# Round-by-round mutation of a nanobody against a BON domain-containing protein

A lysine stands out on this site: its long, positively charged side chain rises from a helix, inviting an acidic partner, while hydrophobic residues wait on a strand nearby. The target is a BON domain-containing protein from Alcaligenaceae, and the binder is a nanobody. The structures are predicted, and the binding verdicts are computed from those models, not measured. Whether any design really binds is unknown.

Target sequence: MIRNKLSRAVVMGAAVLALGACAGDPTPRDTAQYTEDASINTNVQAAVVGVPGVHANNIQVTTYEGVVTLRGTVDNKLAAQNAIQAARQVAGVKKVNFDLQLAQR

Starting nanobody: QVKLQESGGGLVQPGESLTLSCAVSVRTFRNLYMGWYRQAPGKQREMVASIGDDGSTNYLDSVKGRFTVSRDNTKNTVKLQMNSLKPEDTAIYYCNALYERNGRLSEYWGQGTQVTVSS

The predicted pose of the binder on its target:
Amino acid sequence: MIRNKLSRAVVMGAAVLALGACAGDPTPRDTAQYTEDASINTNVQAAVVGVPGVHANNIQVTTYEGVVTLRGTVDNKLAAQNAIQAARQVAGVKKVNFDLQLAQR
Amino acid sequence: QVKLQESGGGLVQPGESLTLSCAVSVRTFRNLYMGWYRQAPGKQREMVASIGDDGSTNYLDSVKGRFTVSRDNTKNTVKLQMNSLKPEDTAIYYCNALYERNGRLSEYWGQGTQVTVSS
């Protein structure tokens, strides 16, 4: 009888540990925004690496509050322009910043 | 610094033409990849046309055959000839430059010029 209540308390205790340890933040600014930014980031990554002259290993995409930043190296100016344009067309993107270089020969 | 100034916008009837011009203030115009973008109210800015330093051009599918981008490297200008204008072409049009120095890229924008095609 006590063990049955303790077994339910253990399930509740696992939830309590999750709640008690991590549930202190009343409005984590980042949970919903982080999820939206992660979705935007995935979609931008897919759009950008599809551009001729952009190589996935040479470009990094980060997204914060709908602001996308493209960093790295692209093959030429056309690839850079097309990558920036592709990022701008992704739903949820508010602004695109970049720190891009042309590949050295 | 690169500075861009657009001109040539205005109000026109459907089917009419406009020529936009972008004056570019820079020491080395040849290193620029130039473009025209537009933004309608409530929409994201989209590329309409681009022209590279080698003269190669690219166009948004919906404007192909109607719009022509050109550049004059002696006058440091880029032009967008817009023919057969439609109400859906109504937007603020921005001149854009992608500048390369020491392998690093920078982007510059003009202030924009309004194009309105009456419905």

Residues are numbered sequentially along each chain. The lysine is the target's K77, on a helical face with L78, Q81, Q85 and R88; the strand and the loop after it supply F98, D99, L100, Q101 and L102. In the starting model, the binder's D53 forms a salt bridge with K77, R104 with D99, and E107 with R88. Binder L105 shares a backbone hydrogen bond with L100 and rests against L100 and L102. Each round below mutates the current lead, the best design so far.

Round 1. The mutations were G35W in CDR1 and R104V, L105E and E107D in CDR3. G35 sat close to the target's Q81; R104 held D99 and lay against Q101; L105 covered L100 and L102; E107 held R88 and touched F98. The variant was predicted to bind far more weakly, so the starting design stayed the current lead. The model gave no trustworthy pose, so there are no new contacts to read. One likely problem is L105E, which puts a negative charge where a hydrophobic side chain had met two leucines.

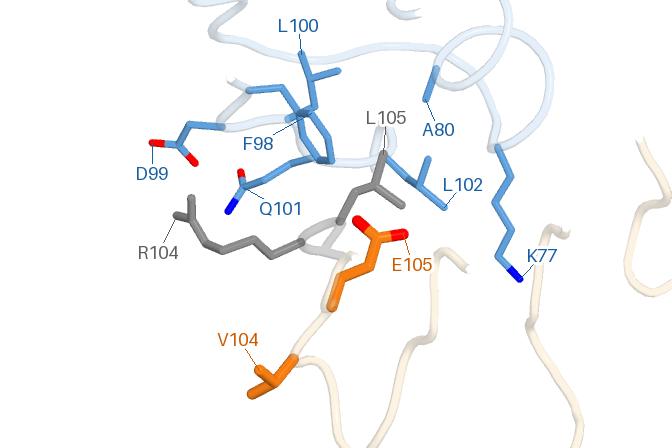
L105E and R104V laid onto the starting design's pose, near target residues K77, F98, D99, L100 and L102, with old side chains gray, new ones orange and the target's blue. Here and below, any dashes link polar atoms that lie close in one sampled model; the discussion ignores those that don't recur across predictions.

Round 2. S50N in CDR2 was paired with L105Q in CDR3. S50 had a hydrogen bond to the target's Q81, and L105 made its usual contacts with L100 and L102. The modelled interface deteriorated severely, and the current lead was kept. Again no reliable pose emerged. Glutamine is polar, which probably suits the hydrophobic surroundings of position 105 poorly, though S50N may share the blame.

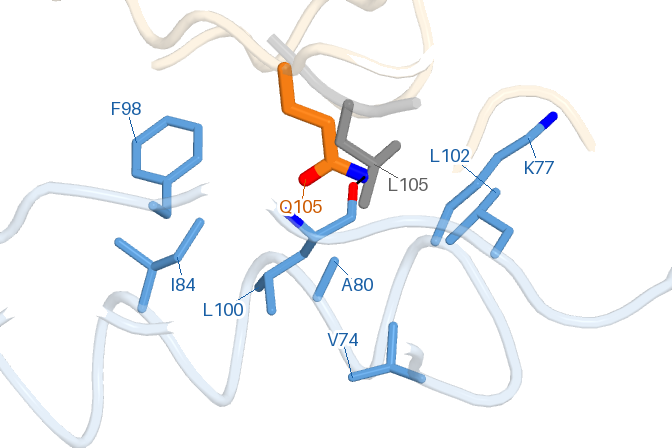
L105Q beside target residues V74, K77, A80, F98, L100 and L102.

Round 3. G35L in CDR1 came with L105Y in CDR3. G35 had only a slight contact with the target's Q81, while L105 again lay over L100 and L102. The pair was predicted to be damaging, though less drastically than the previous two sets, and the current lead did not change. Without a dependable pose, nothing shows which mutation did the harm.

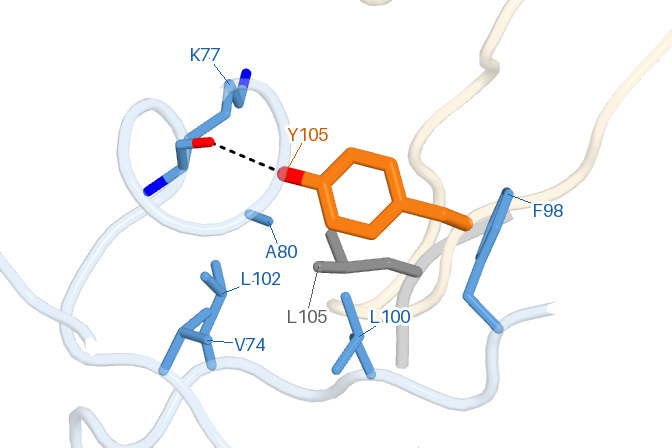
L105Y beside target residues V74, K77, A80, F98, L100 and L102.

Round 4. Three CDR3 mutations were made: L98I, Y99G and L105F. L98 rested against the target's A80, Q81 and F98; Y99 had no lasting contact; L105 held L100 and L102. The modelled interface improved, and this variant became the current lead. F105 kept its backbone hydrogen bond with L100 and spread over V74, N76, K77, A80, L100, Q101 and L102. I98 kept only Q81, and E100 lost its contact with K77. The larger aromatic ring may have helped by covering more surface, but the three mutations were not separated.

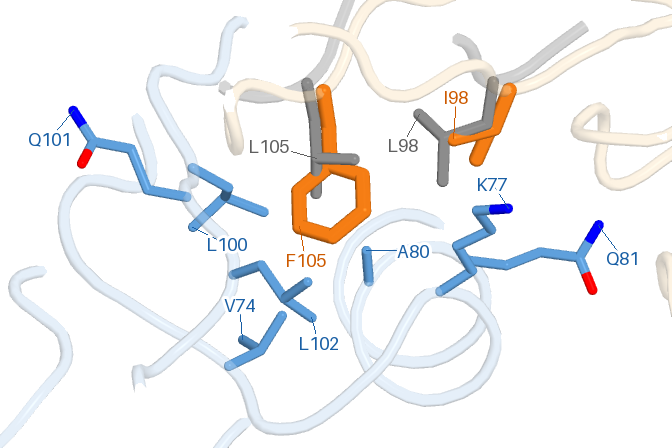
L105F and L98I beside target residues V74, K77, A80, Q81, L100 and L102.

Round 5. S56T in CDR2 and S106V in CDR3 were tried. S56 had no steady target contact, and S106 sat at the edge of the target's F98. The pair was predicted to be tolerated, with no real change, so the current lead stayed. T56 still found no partner and V106 remained at the edge of F98, which fits two positions that carry little of the interface.

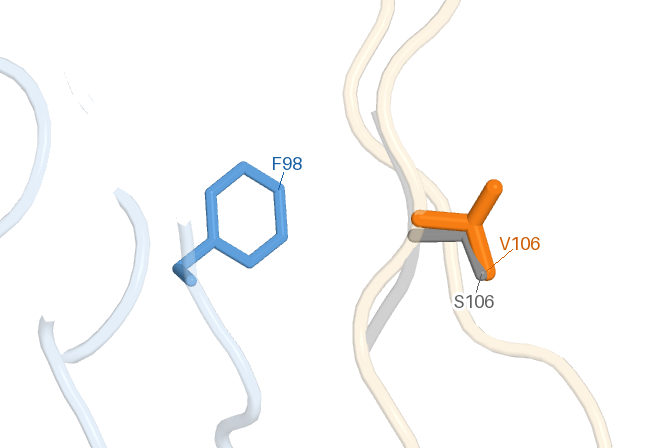
S106V beside the target's F98.

Round 6. N31V in CDR1, S50H in CDR2 and E100L in CDR3 were combined. The backbone of N31 hydrogen-bonded to the target's K77; S50 lay near Q81 and E100 near K77. Predicted binding was about level, and the current lead was retained. V31 lost its hydrogen bond, H50 gained one to Q81 and rested against it, and L100 shifted toward L102. Elsewhere L32 met K77 and Y33 bonded to the backbone of L78, while I98 left Q81. Gains and losses may simply have offset each other.

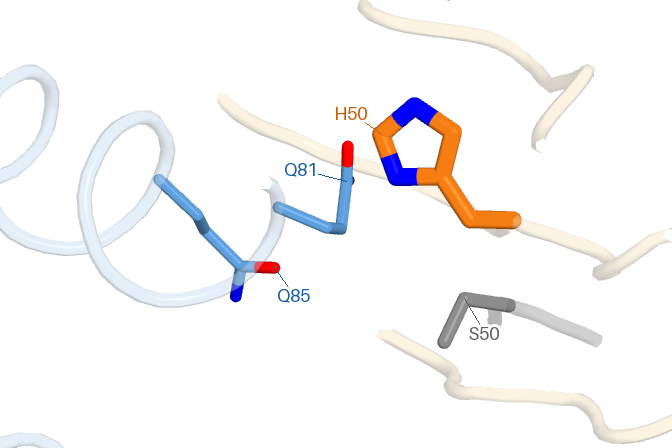
S50H beside target residues Q81 and Q85.

Round 7. The set was N31Y in CDR1, S50H and N58F in CDR2, and S106Y in CDR3. The N31 backbone bonded to the target's K77, and S50, N58 and S106 made only light contacts, near Q81, L78 and F98 respectively. The modelled interface neither improved nor deteriorated appreciably, so the current lead remained. Y31 lost the hydrogen bond, H50 had no steady contact this time, F58 moved near Q85 and Q89, and Y106 stayed near F98. Y37 gained a hydrogen bond to R88, which may have made up for the loss at position 31.

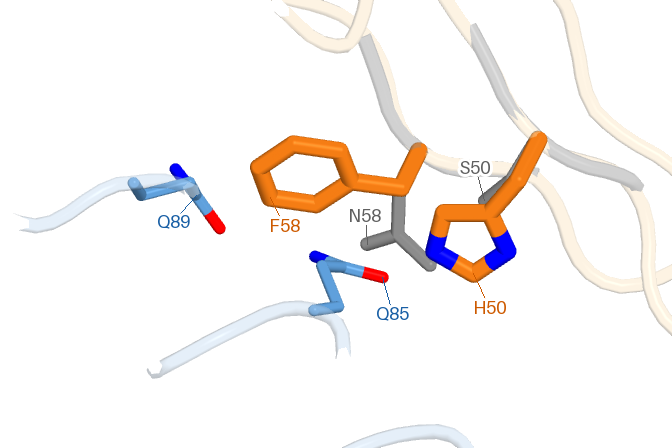
S50H and N58F, with the old binder laid onto the new pose, beside target residues Q85 and Q89.

Round 8. Two CDR1 mutations, N31D and Y33S, were made. The N31 backbone bonded to the target's K77, and the Y33 ring lay against K77, L78 and Q81. The variant was predicted to bind far more tightly and became the current lead. D31 kept the backbone bond, and S33 kept only K77. Meanwhile the M34 backbone bonded to Q81, and Y37 both hydrogen-bonded to and rested against R88. A side chain smaller than tyrosine at position 33 may let CDR1 settle better, but N31D came with it.

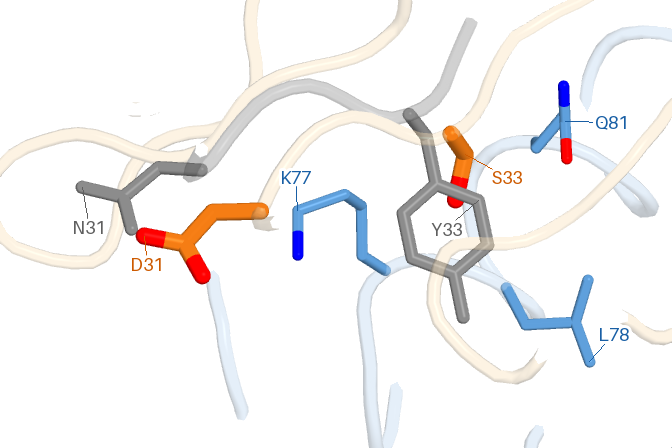
Y33S and N31D beside target residues K77, L78 and Q81.

Round 9. M34I in CDR1 joined S56T and N58Y in CDR2. The M34 backbone bonded to the target's Q81, S56 was near L78, and N58 had no steady contact. The modelled interface deteriorated, and the current lead was kept. I34 stayed near Q81 without the hydrogen bond, T56 rested against L78, and Y58 found no partner, while M47 gained contact with Q81. These modest shifts do not clearly explain the drop.

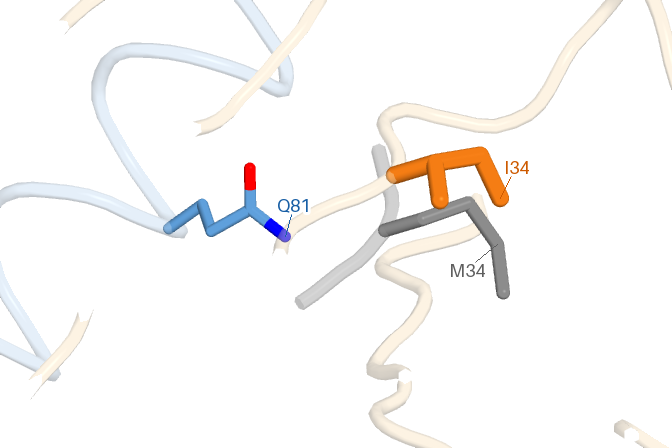
M34I beside the target's Q81.

Round 10. D31F and S33E in CDR1 were combined with F105Y in CDR3. The D31 backbone bonded to the target's K77, S33 touched K77, and F105 covered its broad patch from V74 to L102. The set was predicted to be severely damaging, and the current lead stood. Yet F31 kept its backbone bond, E33 touched K77 and L78, and Y105 kept every contact of F105. R45, M47 and E100 even gained contacts, while Y37 stopped resting against R88. The contacts do not explain so large a fall.

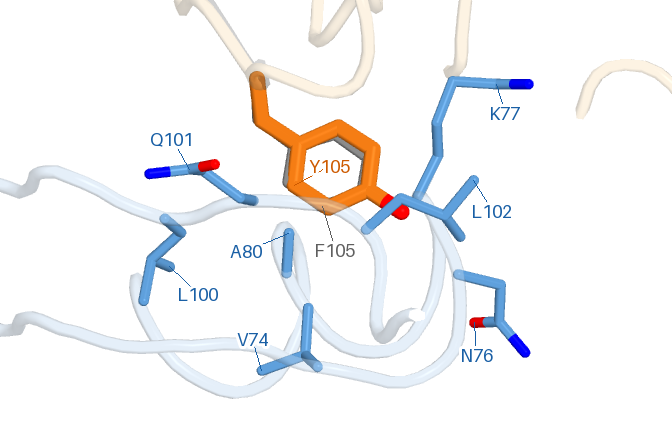
F105Y beside target residues V74, N76, K77, A80, L100, Q101 and L102.

Round 11. S56T in CDR2 was paired with F105L in CDR3. S56 sat near the target's L78, and F105 spanned the broad patch. The pair was predicted to be tolerated, about equal to the current lead, which was retained. T56 rested against L78; L105 kept the backbone bond with L100 but covered only L100 and L102. S33 and S50 gained hydrogen bonds to Q81 and N82, and the M47 backbone one to Q85, while M34 and G103 lost backbone bonds and Y37 its packing against R88. Leucine is smaller than phenylalanine but still hydrophobic, which may be enough here.

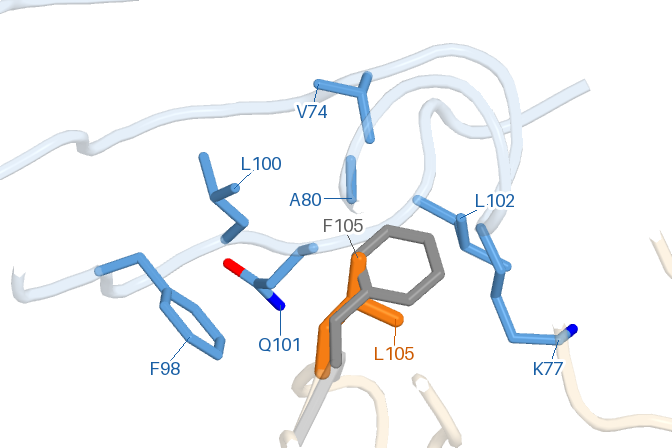
F105L beside target residues V74, K77, A80, F98, L100 and L102.

Round 12. The mutations were S33Y in CDR1, S56L in CDR2, and I98Y and F105I in CDR3. S33 touched the target's K77, S56 was near L78, I98 lay against K77 and Q81, and F105 covered its broad patch. The variant was predicted to bind far more weakly, leaving the current lead in place. Y33 met K77, L78 and Q81, L56 found nothing, Y98 reached I84 and bonded to R88, and I105 kept its L100 bond with a smaller patch. But M34 and Q44 lost hydrogen bonds to Q81 and V93, and Y37 its packing against R88. The bulk of two added tyrosines may have disturbed the fit.

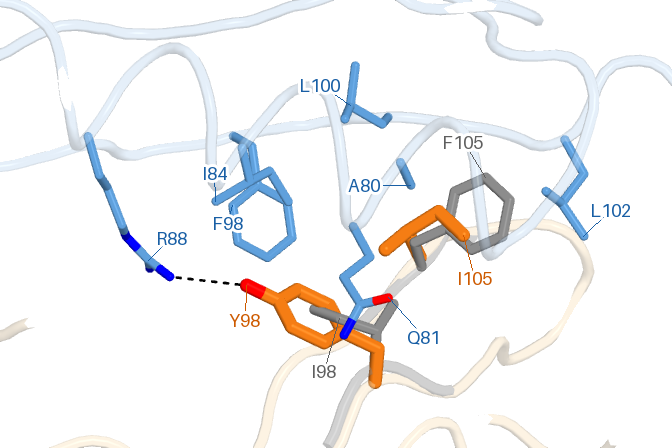
F105I and I98Y beside target residues Q81, I84, R88, F98, L100 and L102.

Round 13. G52Y in CDR2 was combined with I98D and R104E in CDR3. G52 had no steady contact, I98 lay against the target's K77 and Q81, and R104 formed the salt bridge with D99. The modelled interface deteriorated drastically, and the current lead was unchanged. No credible pose resulted. R104E probably hurt, since it would set a negative charge against the negative D99.

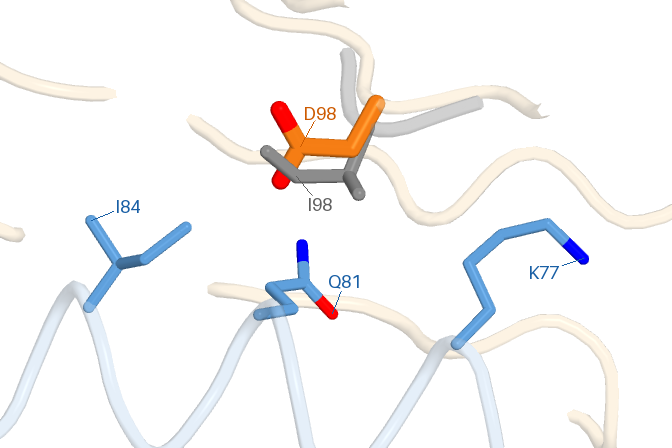
I98D laid onto the earlier design's pose, beside target residues K77, Q81 and I84.

Round 14. M34I in CDR1, D53E in CDR2, and F105L and S106V in CDR3 were made together. The M34 backbone bonded to the target's Q81, D53 held K77, F105 covered its broad patch, and S106 was near F98. The set was predicted to be advantageous and became the current lead. E53 kept the salt bridge, and L105 kept its L100 bond while resting against K77, L100 and L102. I34 and V106 made light contacts. S33 gained hydrogen bonds to Q81, and the R45 backbone one to Q89; Y37 lost its packing against R88 and G103 its bond with L102. The new S33 bonds may contribute, but no single mutation can be credited.

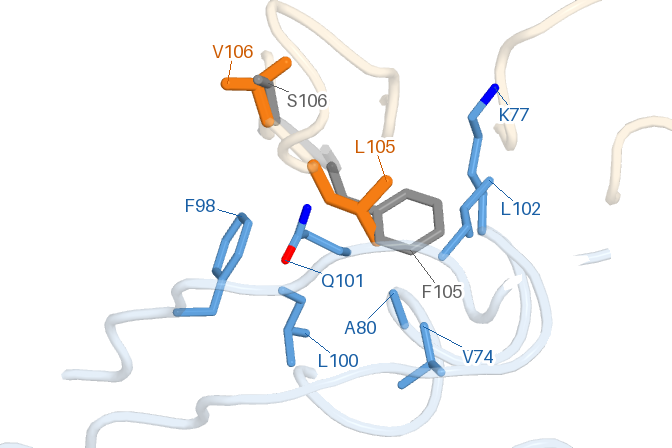
F105L and S106V beside target residues V74, K77, A80, F98, L100 and L102.

Round 15. I34H in CDR1, S50Y in CDR2 and N96I in CDR3 were tried. I34 was near the target's Q81, S50 bonded to N82, and N96 bonded to Q81. The combination was predicted to be severely damaging, so the current lead stayed. H34 had no steady contact, Y50 lay against K77 and L78, and I96 was merely close to Q81. S33 lost all its contacts, despite gains at Y37, E53 and N58. Part of the cost may be N96I, since isoleucine's side chain cannot hydrogen-bond.

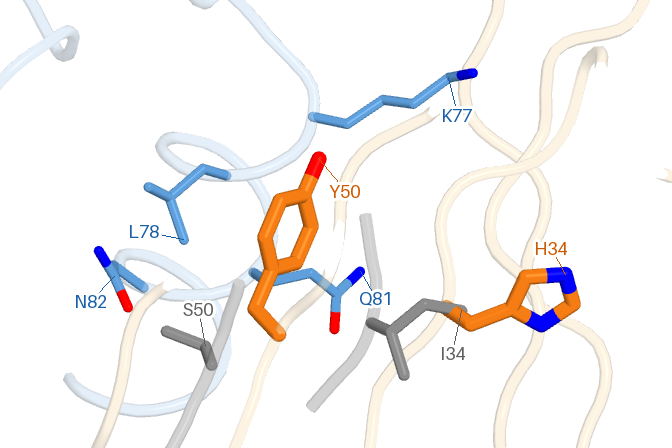
S50Y and I34H beside target residues K77, L78, Q81 and N82.

Round 16. S50Y in CDR2 was paired with L105H in CDR3. S50 bonded to the target's N82, and L105 rested against K77, L100 and L102 while sharing its backbone bond with L100. Predicted binding was far weaker, and the current lead was kept. The model offered no pose worth reading. Histidine's polarity may suit the hydrophobic patch badly, though S50Y is also a suspect.

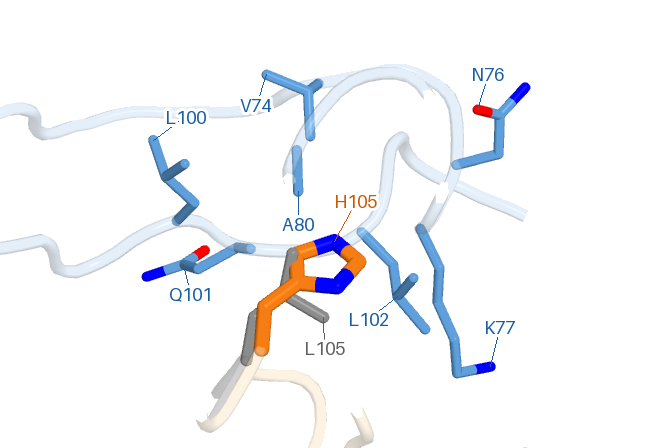
L105H beside target residues V74, K77, A80, L100, Q101 and L102.

Round 17. D31A and S33Q in CDR1 came with E107D in CDR3. The D31 backbone bonded to the target's K77, S33 touched K77 and bonded to Q81, and E107 held R88 and touched F98. The set was predicted to be tolerated, about level with the current lead, which remained. A31 kept the backbone bond, and Q33 touched K77, L78 and Q81 and bonded to Q81. D107 kept F98 but lost the salt bridge. S50 switched its bond from N82 to Q81, while Y37 and M47 lost theirs to R88 and Q85. Position 31 meets K77 through its backbone, which may be why alanine serves there.

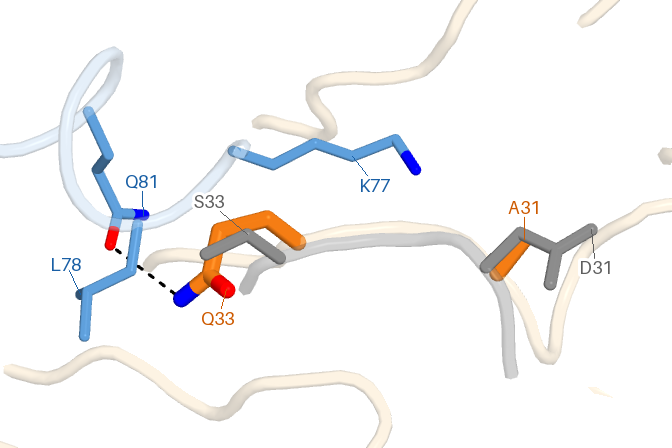
S33Q and D31A beside target residues K77, L78 and Q81.

Round 18. I51F and S56L in CDR2 were combined with G103R and L105R in CDR3. I51 and S56 sat near the target's L78, the G103 backbone bonded to Q101, and L105 held K77, L100 and L102. The modelled interface deteriorated drastically, and the current lead was not replaced. No usable pose emerged. L105R probably contributed, placing a positive charge on a hydrophobic patch that also borders the positive K77.

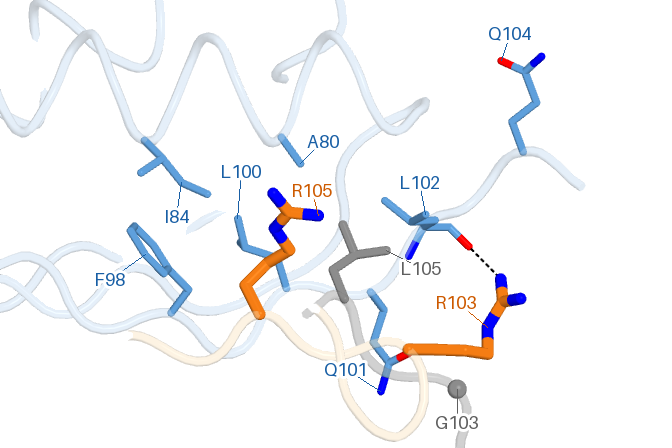
L105R and G103R beside target residues F98, L100, Q101, L102 and Q104.

The overall best is therefore the round 14 design, predicted to bind far more tightly than the start. It carries N31D, Y33S, M34I, D53E, L98I, Y99G and S106V; position 105 went to phenylalanine and back to leucine.

Final nanobody: QVKLQESGGGLVQPGESLTLSCAVSVRTFRDLSIGWYRQAPGKQREMVASIGEDGSTNYLDSVKGRFTVSRDNTKNTVKLQMNSLKPEDTAIYYCNAIGERNGRLVEYWGQGTQVTVSS

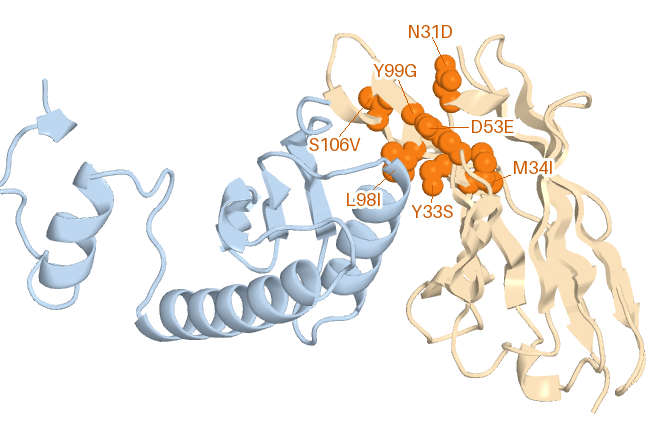
The whole final complex, with the target pale blue, the binder pale orange, and the side chains that differ from the start shown as orange spheres.

What does this target want from a binder? The predictions favor a hydrophobic side chain at position 105, against L100 and L102. Leucine and phenylalanine both served, whereas every round that put glutamate, glutamine, histidine or arginine there fell sharply. Tyrosine and isoleucine also appeared only in losing rounds, so being hydrophobic may not suffice. All these changes had companions, so the pattern is suggestive, not proof.

Around that patch, charges should match. Keep an acid at position 53 for K77, and arginine at 104 for D99; both replacements of R104 came in rounds that failed badly. An acid at 107 can reach R88, though that salt bridge may not be essential, since round 17 held level without it.

In CDR1, serine or glutamine at position 33 looks better than tyrosine, and position 31 accepts aspartate or alanine while its backbone meets K77. Asparagine at 96 and isoleucine at 98 are sensible to keep for their contacts with Q81, though their replacements were never tested alone. Positions 56 and 106 offer little: threonine at 56 and valine at 106 changed nothing when paired in round 5. Avoid polar or charged side chains at 105 and a reversed charge at 104, and be wary of bulk at glycines 35, 52 and 103, which appeared only in losing combinations.